Side-chain requirements for a minibinder against a Maricaulis glutathione S-transferase

A protein surface that mixes greasy side chains with charges and exposed backbone poses a double problem: a binder must shield the hydrophobic groups from water without stranding the polar ones. The site studied here, on a glutathione S-transferase from Maricaulis, was of this kind. All structures and binding changes below were computational predictions, and none was checked by measurement.

The target sequence, possibly a single domain, was: MQSGRMDTVLNETCPWSGKPVAADSLTDYRGHTVGFCNPGCRDKFRVALQFFDGLMETPTGAGTEKVNKT

The 93-residue starting binder was: SWSKEEKAFFLDIIKDLQKRIKELKIKVEKKLKKKGGKSKKLLRVKTAINIASNTLTKIKTGIKNGTAFKRRTGETLLRIIMAYMLWQKAINN

This is the structural model for those sequences.
């Protein structure tokens, strides 16, 4: 967790707040290190990933759309 | 169908992205003006930003009306989030 990953962070500003990225608020996404202004915004992105990735994985049988995780 | 919580979560993300995209569009237009409108890279980014802005408006309406497809909406939002991050890098160097 205590790496020089700020050197490789893709973005300069948080997509949620527009504030500068902080070193304690990074995460990996599709081979990139992406950053946020605080841990709360980073966690918001992780929650969004869970929703969107869950939707993009195999739908459950019957052809009915479901939201599996909140 | 969309739960109330799902609508709120997606709409909140879209609201933030609309603000960020609008800000980035202004930056790109200012940089283009300084270069006399002749940067091919900035022109491509401007076009992509306009498409993303229009897409966010369409998705917002579709979520509110219950006509949006959740899986496609999620895929599109992730692509726009990633594009926003990449565009910041592209316009700086």
């Amino acid at each position: 967790m205590q790496s020089g990953r700020m050197d490789t962070v893709l973005n300069e500003t948080c997509p949620w707040s527009g504030k500068p990225v902080a070193a304690d608020s990074l995460t990996d996404y599709r081979g990139h290190t992406v950053g946020f202004c605080n841990p709360g915004c980073r966690d918001k992105f992780r929650v969004a990933l869970q929703f969107f990735d869950g939707l993009m994985e195999t739908p459950t049988g019957a052809g009915t759309e479901k939201v599996n995780k909140t | 169908s969309w739960s109330k919580e799902e609508k709120a979560f997606f709409l909140d993300i879209i609201k933030d992205l609309q603000k960020r995209i609008k800000e980035l569009k202004i930056k790109v237009e200012k940089k283009l003006k300084k270069k006399g409108g002749k940067s091919k890279k900035l022109l491509r980014v401007k076009t992509a930003i306009n498409i993303a802005s229009n897409t966010l408006t369409k998705i917002k309406t579709g979520i509110k009306n219950g006509t949006a497809f959740k899986r496609r909406t999620g895929e599109t939002l992730l692509r726009i989030i990633m594009a926003y991050m990449l565009w910041q890098k592209a316009i700086n160097n």

The binder met the target through its first and third helices. Each trial was built on the current lead, initially this starting design, and compared with it.

The first trial, D12→L, probably caused a large loss of affinity. Binder D12, on the first helix, had formed a salt bridge with target K44. Leucine cannot pair with a charge, and the variant had no reliably modelled binding mode, suggesting that this pairing helped to anchor the helix.

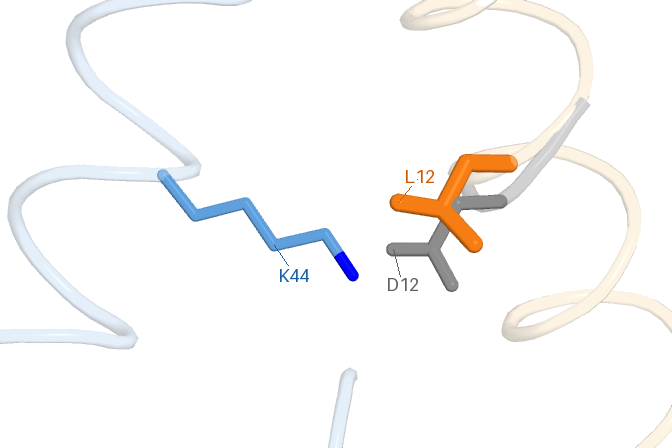
D12→L beside target K44, with the old side chain in gray, the new one in orange and target residues in blue. These views use one predicted model apiece and draw its polar contacts as dashes; the text counts only contacts that most of the models share.

With K89→S, the binder was predicted to grip more loosely than the current lead. Both side chains at this third-helix position only grazed target L10, so the contacts did not explain the loss.

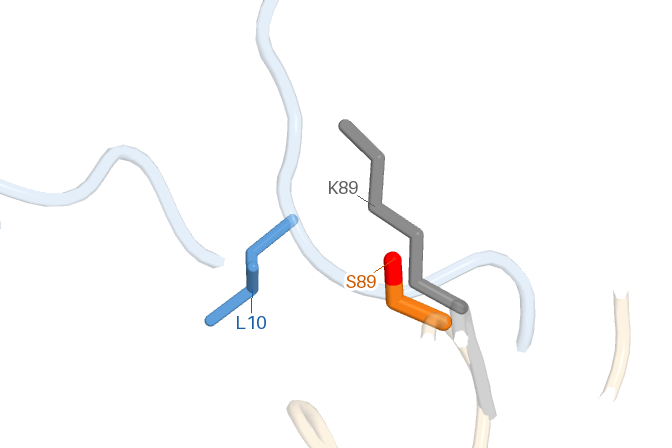
K89→S beside target L10.

As a result of E5→Y + G74→A, predicted affinity increased. Binder position 5, on the first helix, made no consistent target contact before or after. On the third helix, G74 had only brushed target F52 and M56, whereas alanine rested against F52. Its methyl group may have filled a small gap, and alanine also favors helices, but neither substitution was tested alone. Both entered the current lead.

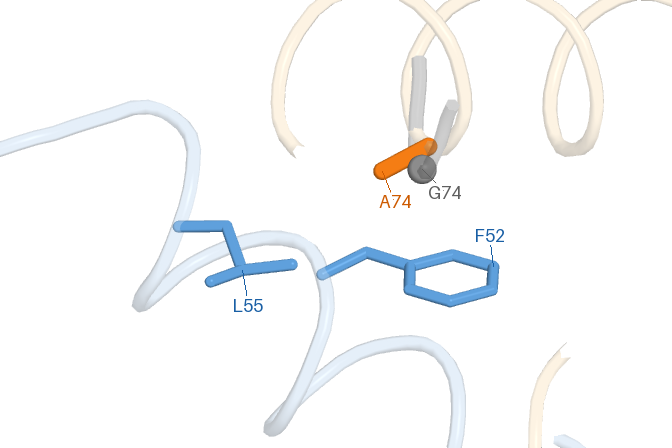
G74→A beside target F52 and L55.

The L78→R variant reduced modelled binding. Binder L78, on the third helix, had lain against target L49 and F52. Arginine kept those contacts and formed a salt bridge with target D53, but it also approached the positive charge of target R30, and repulsion may have outweighed the new pairing.

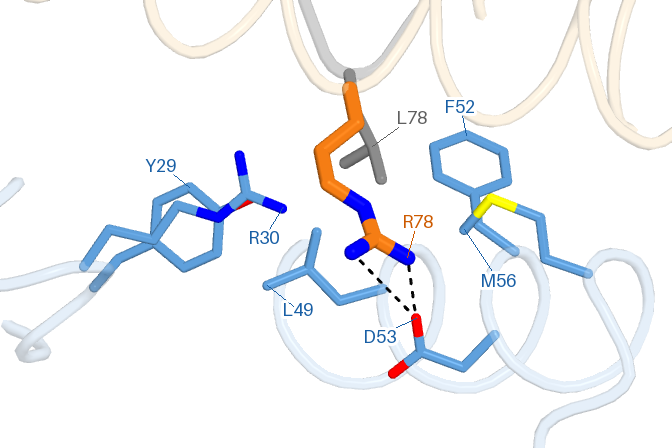
L78→R among target R30, L49, F52 and D53.

The likely effect of L78→Y was also a loss of affinity. Tyrosine retained target L49 and F52 and reached Y29 and R30, while binder Y5 settled against target F51. The extra contact did not pay, perhaps because the rigid ring fitted poorly near R30.

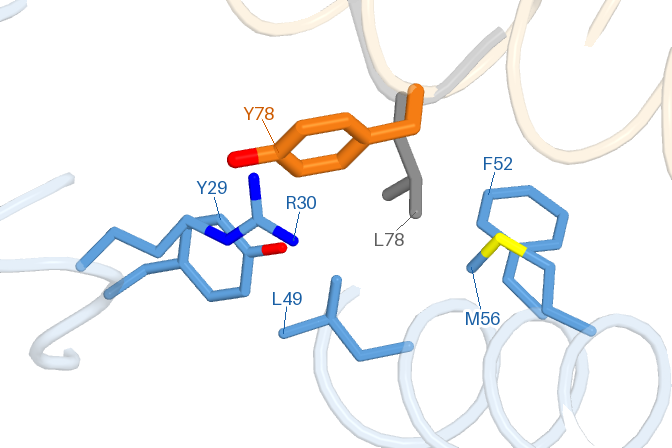
L78→Y among target Y29, R30, L49 and F52.

Once L78→K was made, the binder was expected to hold about as tightly as the current lead. Lysine contacted target L49, F52 and M56 and paired with D53, although binder F9 lost touch with target V47. Unlike arginine and tyrosine, it did not engage R30, so this position appeared to tolerate an aliphatic chain that stayed clear of that residue. Leucine was retained.

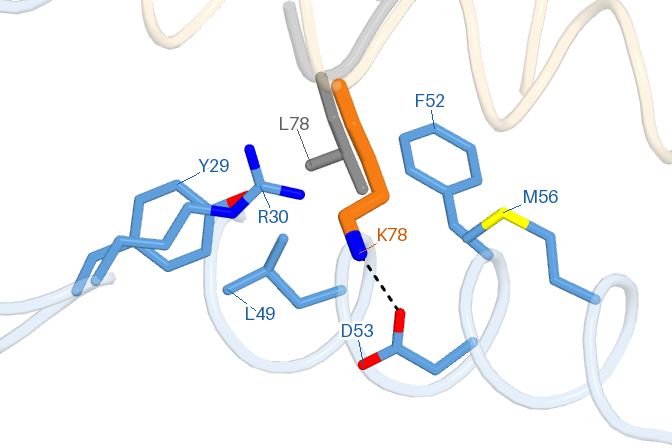
L78→K among target R30, L49, F52, D53 and M56.

Computed affinity fell sharply with M85→V. Binder M85, on the third helix, had reached into a pocket formed by target L10, N11, P15, V34 and F36. Valine touched only L10 and N11, and a new contact between binder M82 and target V34 did not compensate. The short, branched side chain presumably left the pocket partly empty.

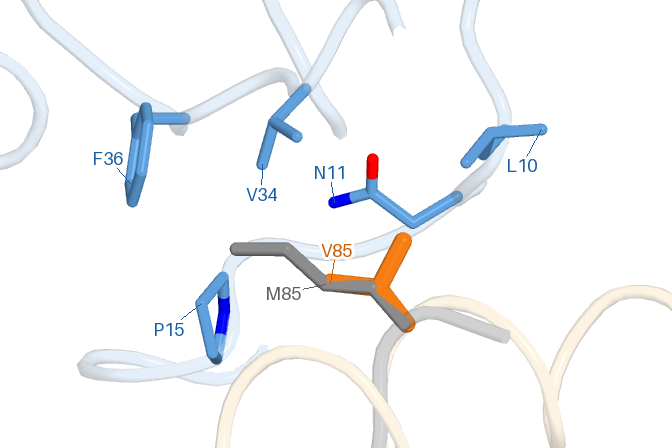
M85→V among target L10, N11, P15, V34 and F36.

The I13→F + Q88→S variant greatly reduced predicted binding. Binder I13, on the first helix, had fitted against target W16 and F52. Binder Q88, on the third, had touched target N11 and hydrogen-bonded to T13 and to the backbone of E12 and T13. The variant could not be placed with confidence. Phenylalanine may have been too bulky or serine too short, but the two effects could not be separated.

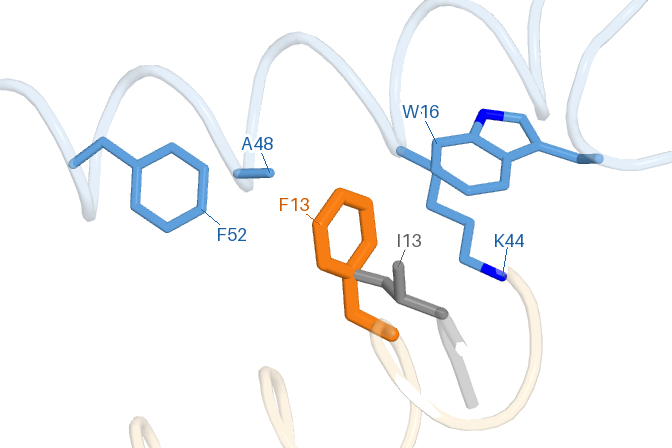
I13→F among target W16, K44, A48 and F52.

F9→N probably lowered affinity. The ring of binder F9, on the first helix, had covered target V47, A48, F51 and F52, whereas asparagine merely skimmed K44. Elsewhere, binder F69 gained contact with target L55, and binder Y84 lost its hydrogen bond to target T13. A small amide was apparently a poor cover for this hydrophobic patch.

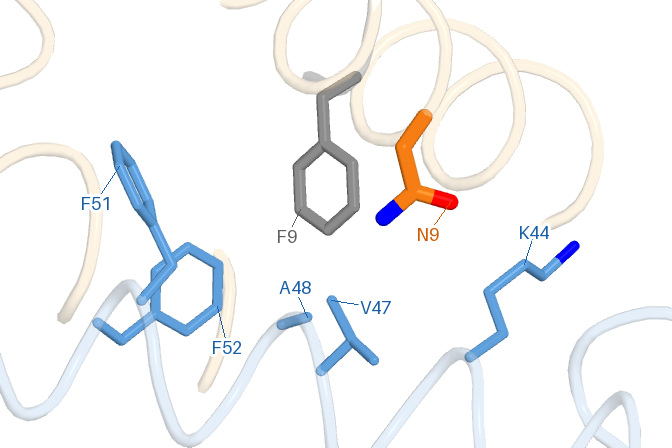
F9→N among target K44, V47, A48, F51 and F52.

With F10→S at the neighboring position, the binder was predicted to grip more tightly. Binder F10 had contacted target F51, F52 and L55, and serine kept only F51. However, binder Y5 now met target F51, binder E6 met target L55, and binder R71 hydrogen-bonded to the backbone of target M56, while binder L78 lost target L49. Removing the ring may have let the helices seat better. The substitution joined the current lead.

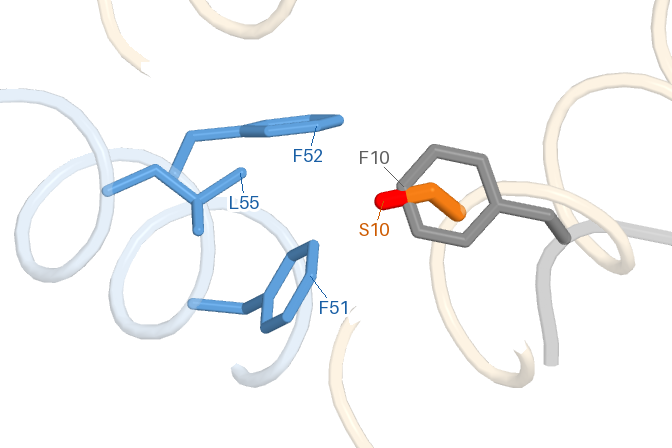
F10→S beside target F51, F52 and L55.

As a result of M85→F, expected affinity dropped steeply. Methionine had occupied the pocket between target L10 and F36, but phenylalanine yielded no dependable complex. Taken with valine, this suggested that the pocket required length and flexibility as well as hydrophobicity.

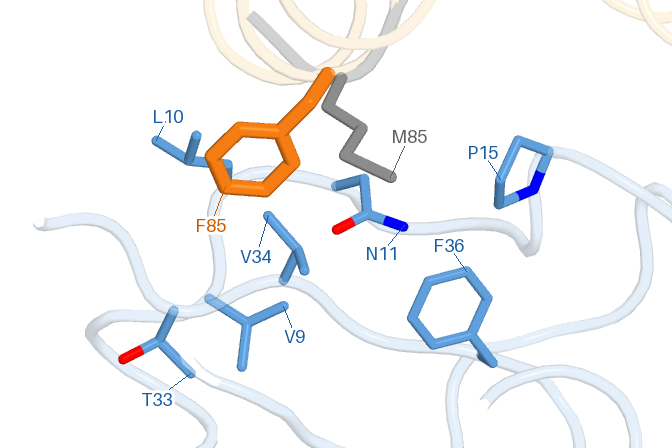
M85→F, laid onto the earlier design's pose, among target L10, N11, P15, V34 and F36.

The T67→Q variant strongly reduced modelled binding. Neither residue in this binder loop made lasting contact with the target, yet binder E6 and K70 lost target L55, and binder R71 lost its hydrogen bond to the backbone of target M56. The effect was presumably indirect, perhaps through the way the loop positioned the third helix.

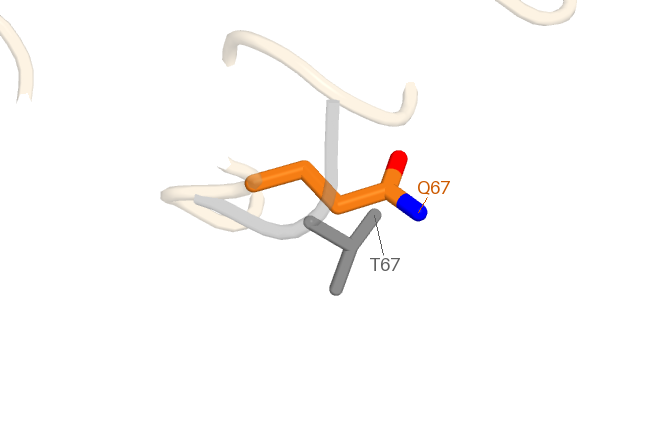
T67→Q, with the old binder laid onto the new pose and no target residue near enough to draw.

A74→F + N92→Q most likely brought a large loss of affinity. On the third helix, binder A74 had nestled against target F52, L55 and M56, and binder N92 had hydrogen-bonded to target E12. No trustworthy arrangement emerged for the variant. A ring could have crowded the space that alanine filled, though the longer amide might also have contributed.

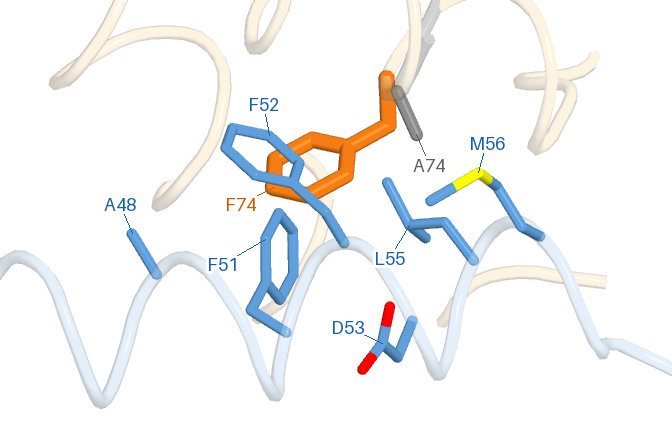
A74→F, laid onto the earlier design's pose, among target F52, L55 and M56.

Once Y84→W was made, the binder was expected to grip far more loosely, and its placement became uncertain. Binder Y84, on the third helix, had rested on target P15 and hydrogen-bonded to T13. Tryptophan is broader and lacks the hydroxyl, so it probably could not reproduce that fit.

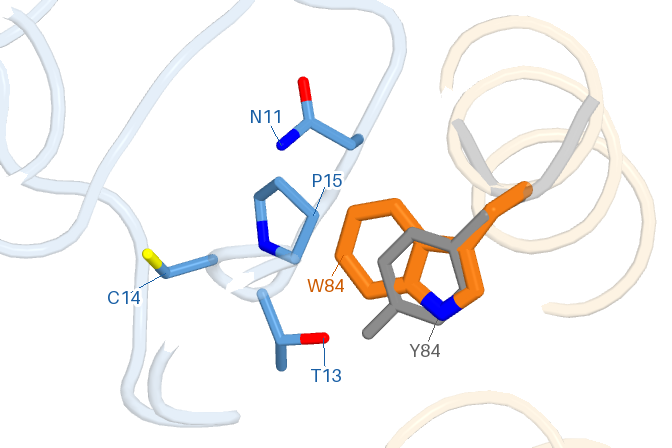
Y84→W, laid onto the earlier design's pose, beside target T13 and P15.

Predicted affinity rose with D16→S. Binder D16, on the first helix, had touched target W16 and formed a salt bridge with K44; serine kept only the W16 contact. With binder D12 already paired to that lysine, a second carboxylate beside an aromatic ring may have cost more to strip of water than it returned. Serine was carried forward.

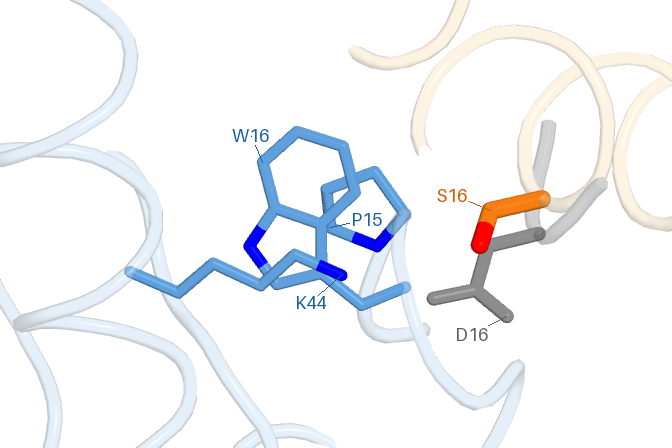
D16→S among target P15, W16 and K44.

The E75→R variant did essentially nothing to computed binding. Binder E75, on the third helix, had leaned on target M56, which arginine only brushed. Binder S10 also lost target F51, and binder I81 lost target F52. Charge seemed to matter little here, and glutamate was kept.

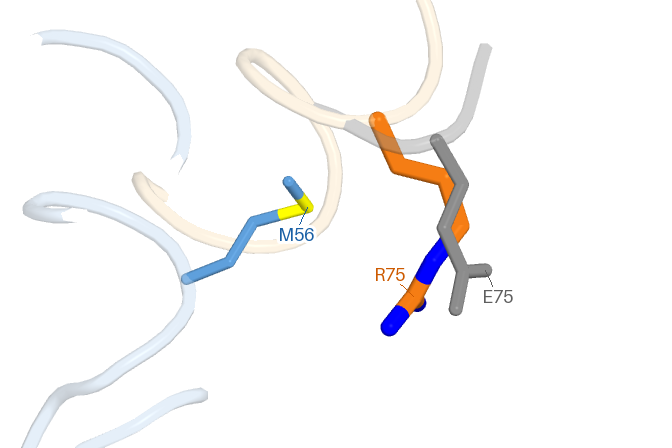
E75→R beside target M56.

The best design overall carried E5→Y + F10→S + D16→S + G74→A. It had a confidently modelled interface and was predicted to bind much better than the starting design.

Its sequence was: SWSKYEKAFSLDIIKSLQKRIKELKIKVEKKLKKKGGKSKKLLRVKTAINIASNTLTKIKTGIKNGTAFKRRTAETLLRIIMAYMLWQKAINN

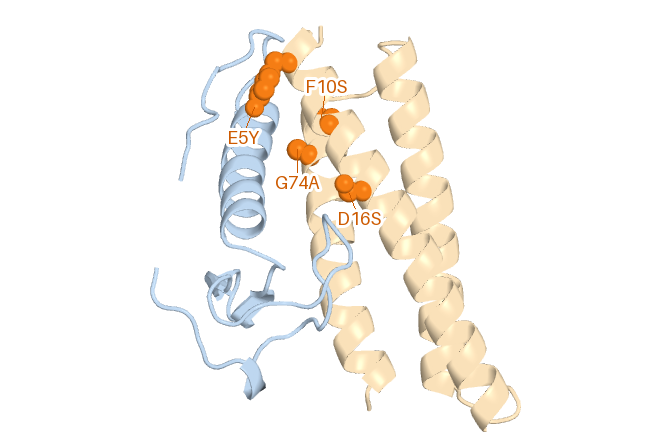
The final complex, with the target in pale blue, the binder in pale orange and side chains that differ from the start as orange spheres.

Taken together, the predictions favored hydrophobic coverage closely matched in shape. On the binder, this meant an aromatic ring at position 9 over target V47, A48 and F51, a flexible methionine at 85 in the pocket by target V34 and F36, and leucine or lysine at 78 against target F52. The favored polar anchors were binder D12 opposite target K44 and binder Y84 opposite target T13, while serine was preferred at binder positions 10 and 16. Binder Y5, I13, A74, Q88 and N92 also lay in the final interface, but were varied only in pairs, so their individual worth remained uncertain. The predictions argued against larger rings at 84 and 85, a short side chain at 85, reaching from 78 toward target R30, and assuming that binder residues with little direct contact, such as T67 and K89, could be changed freely.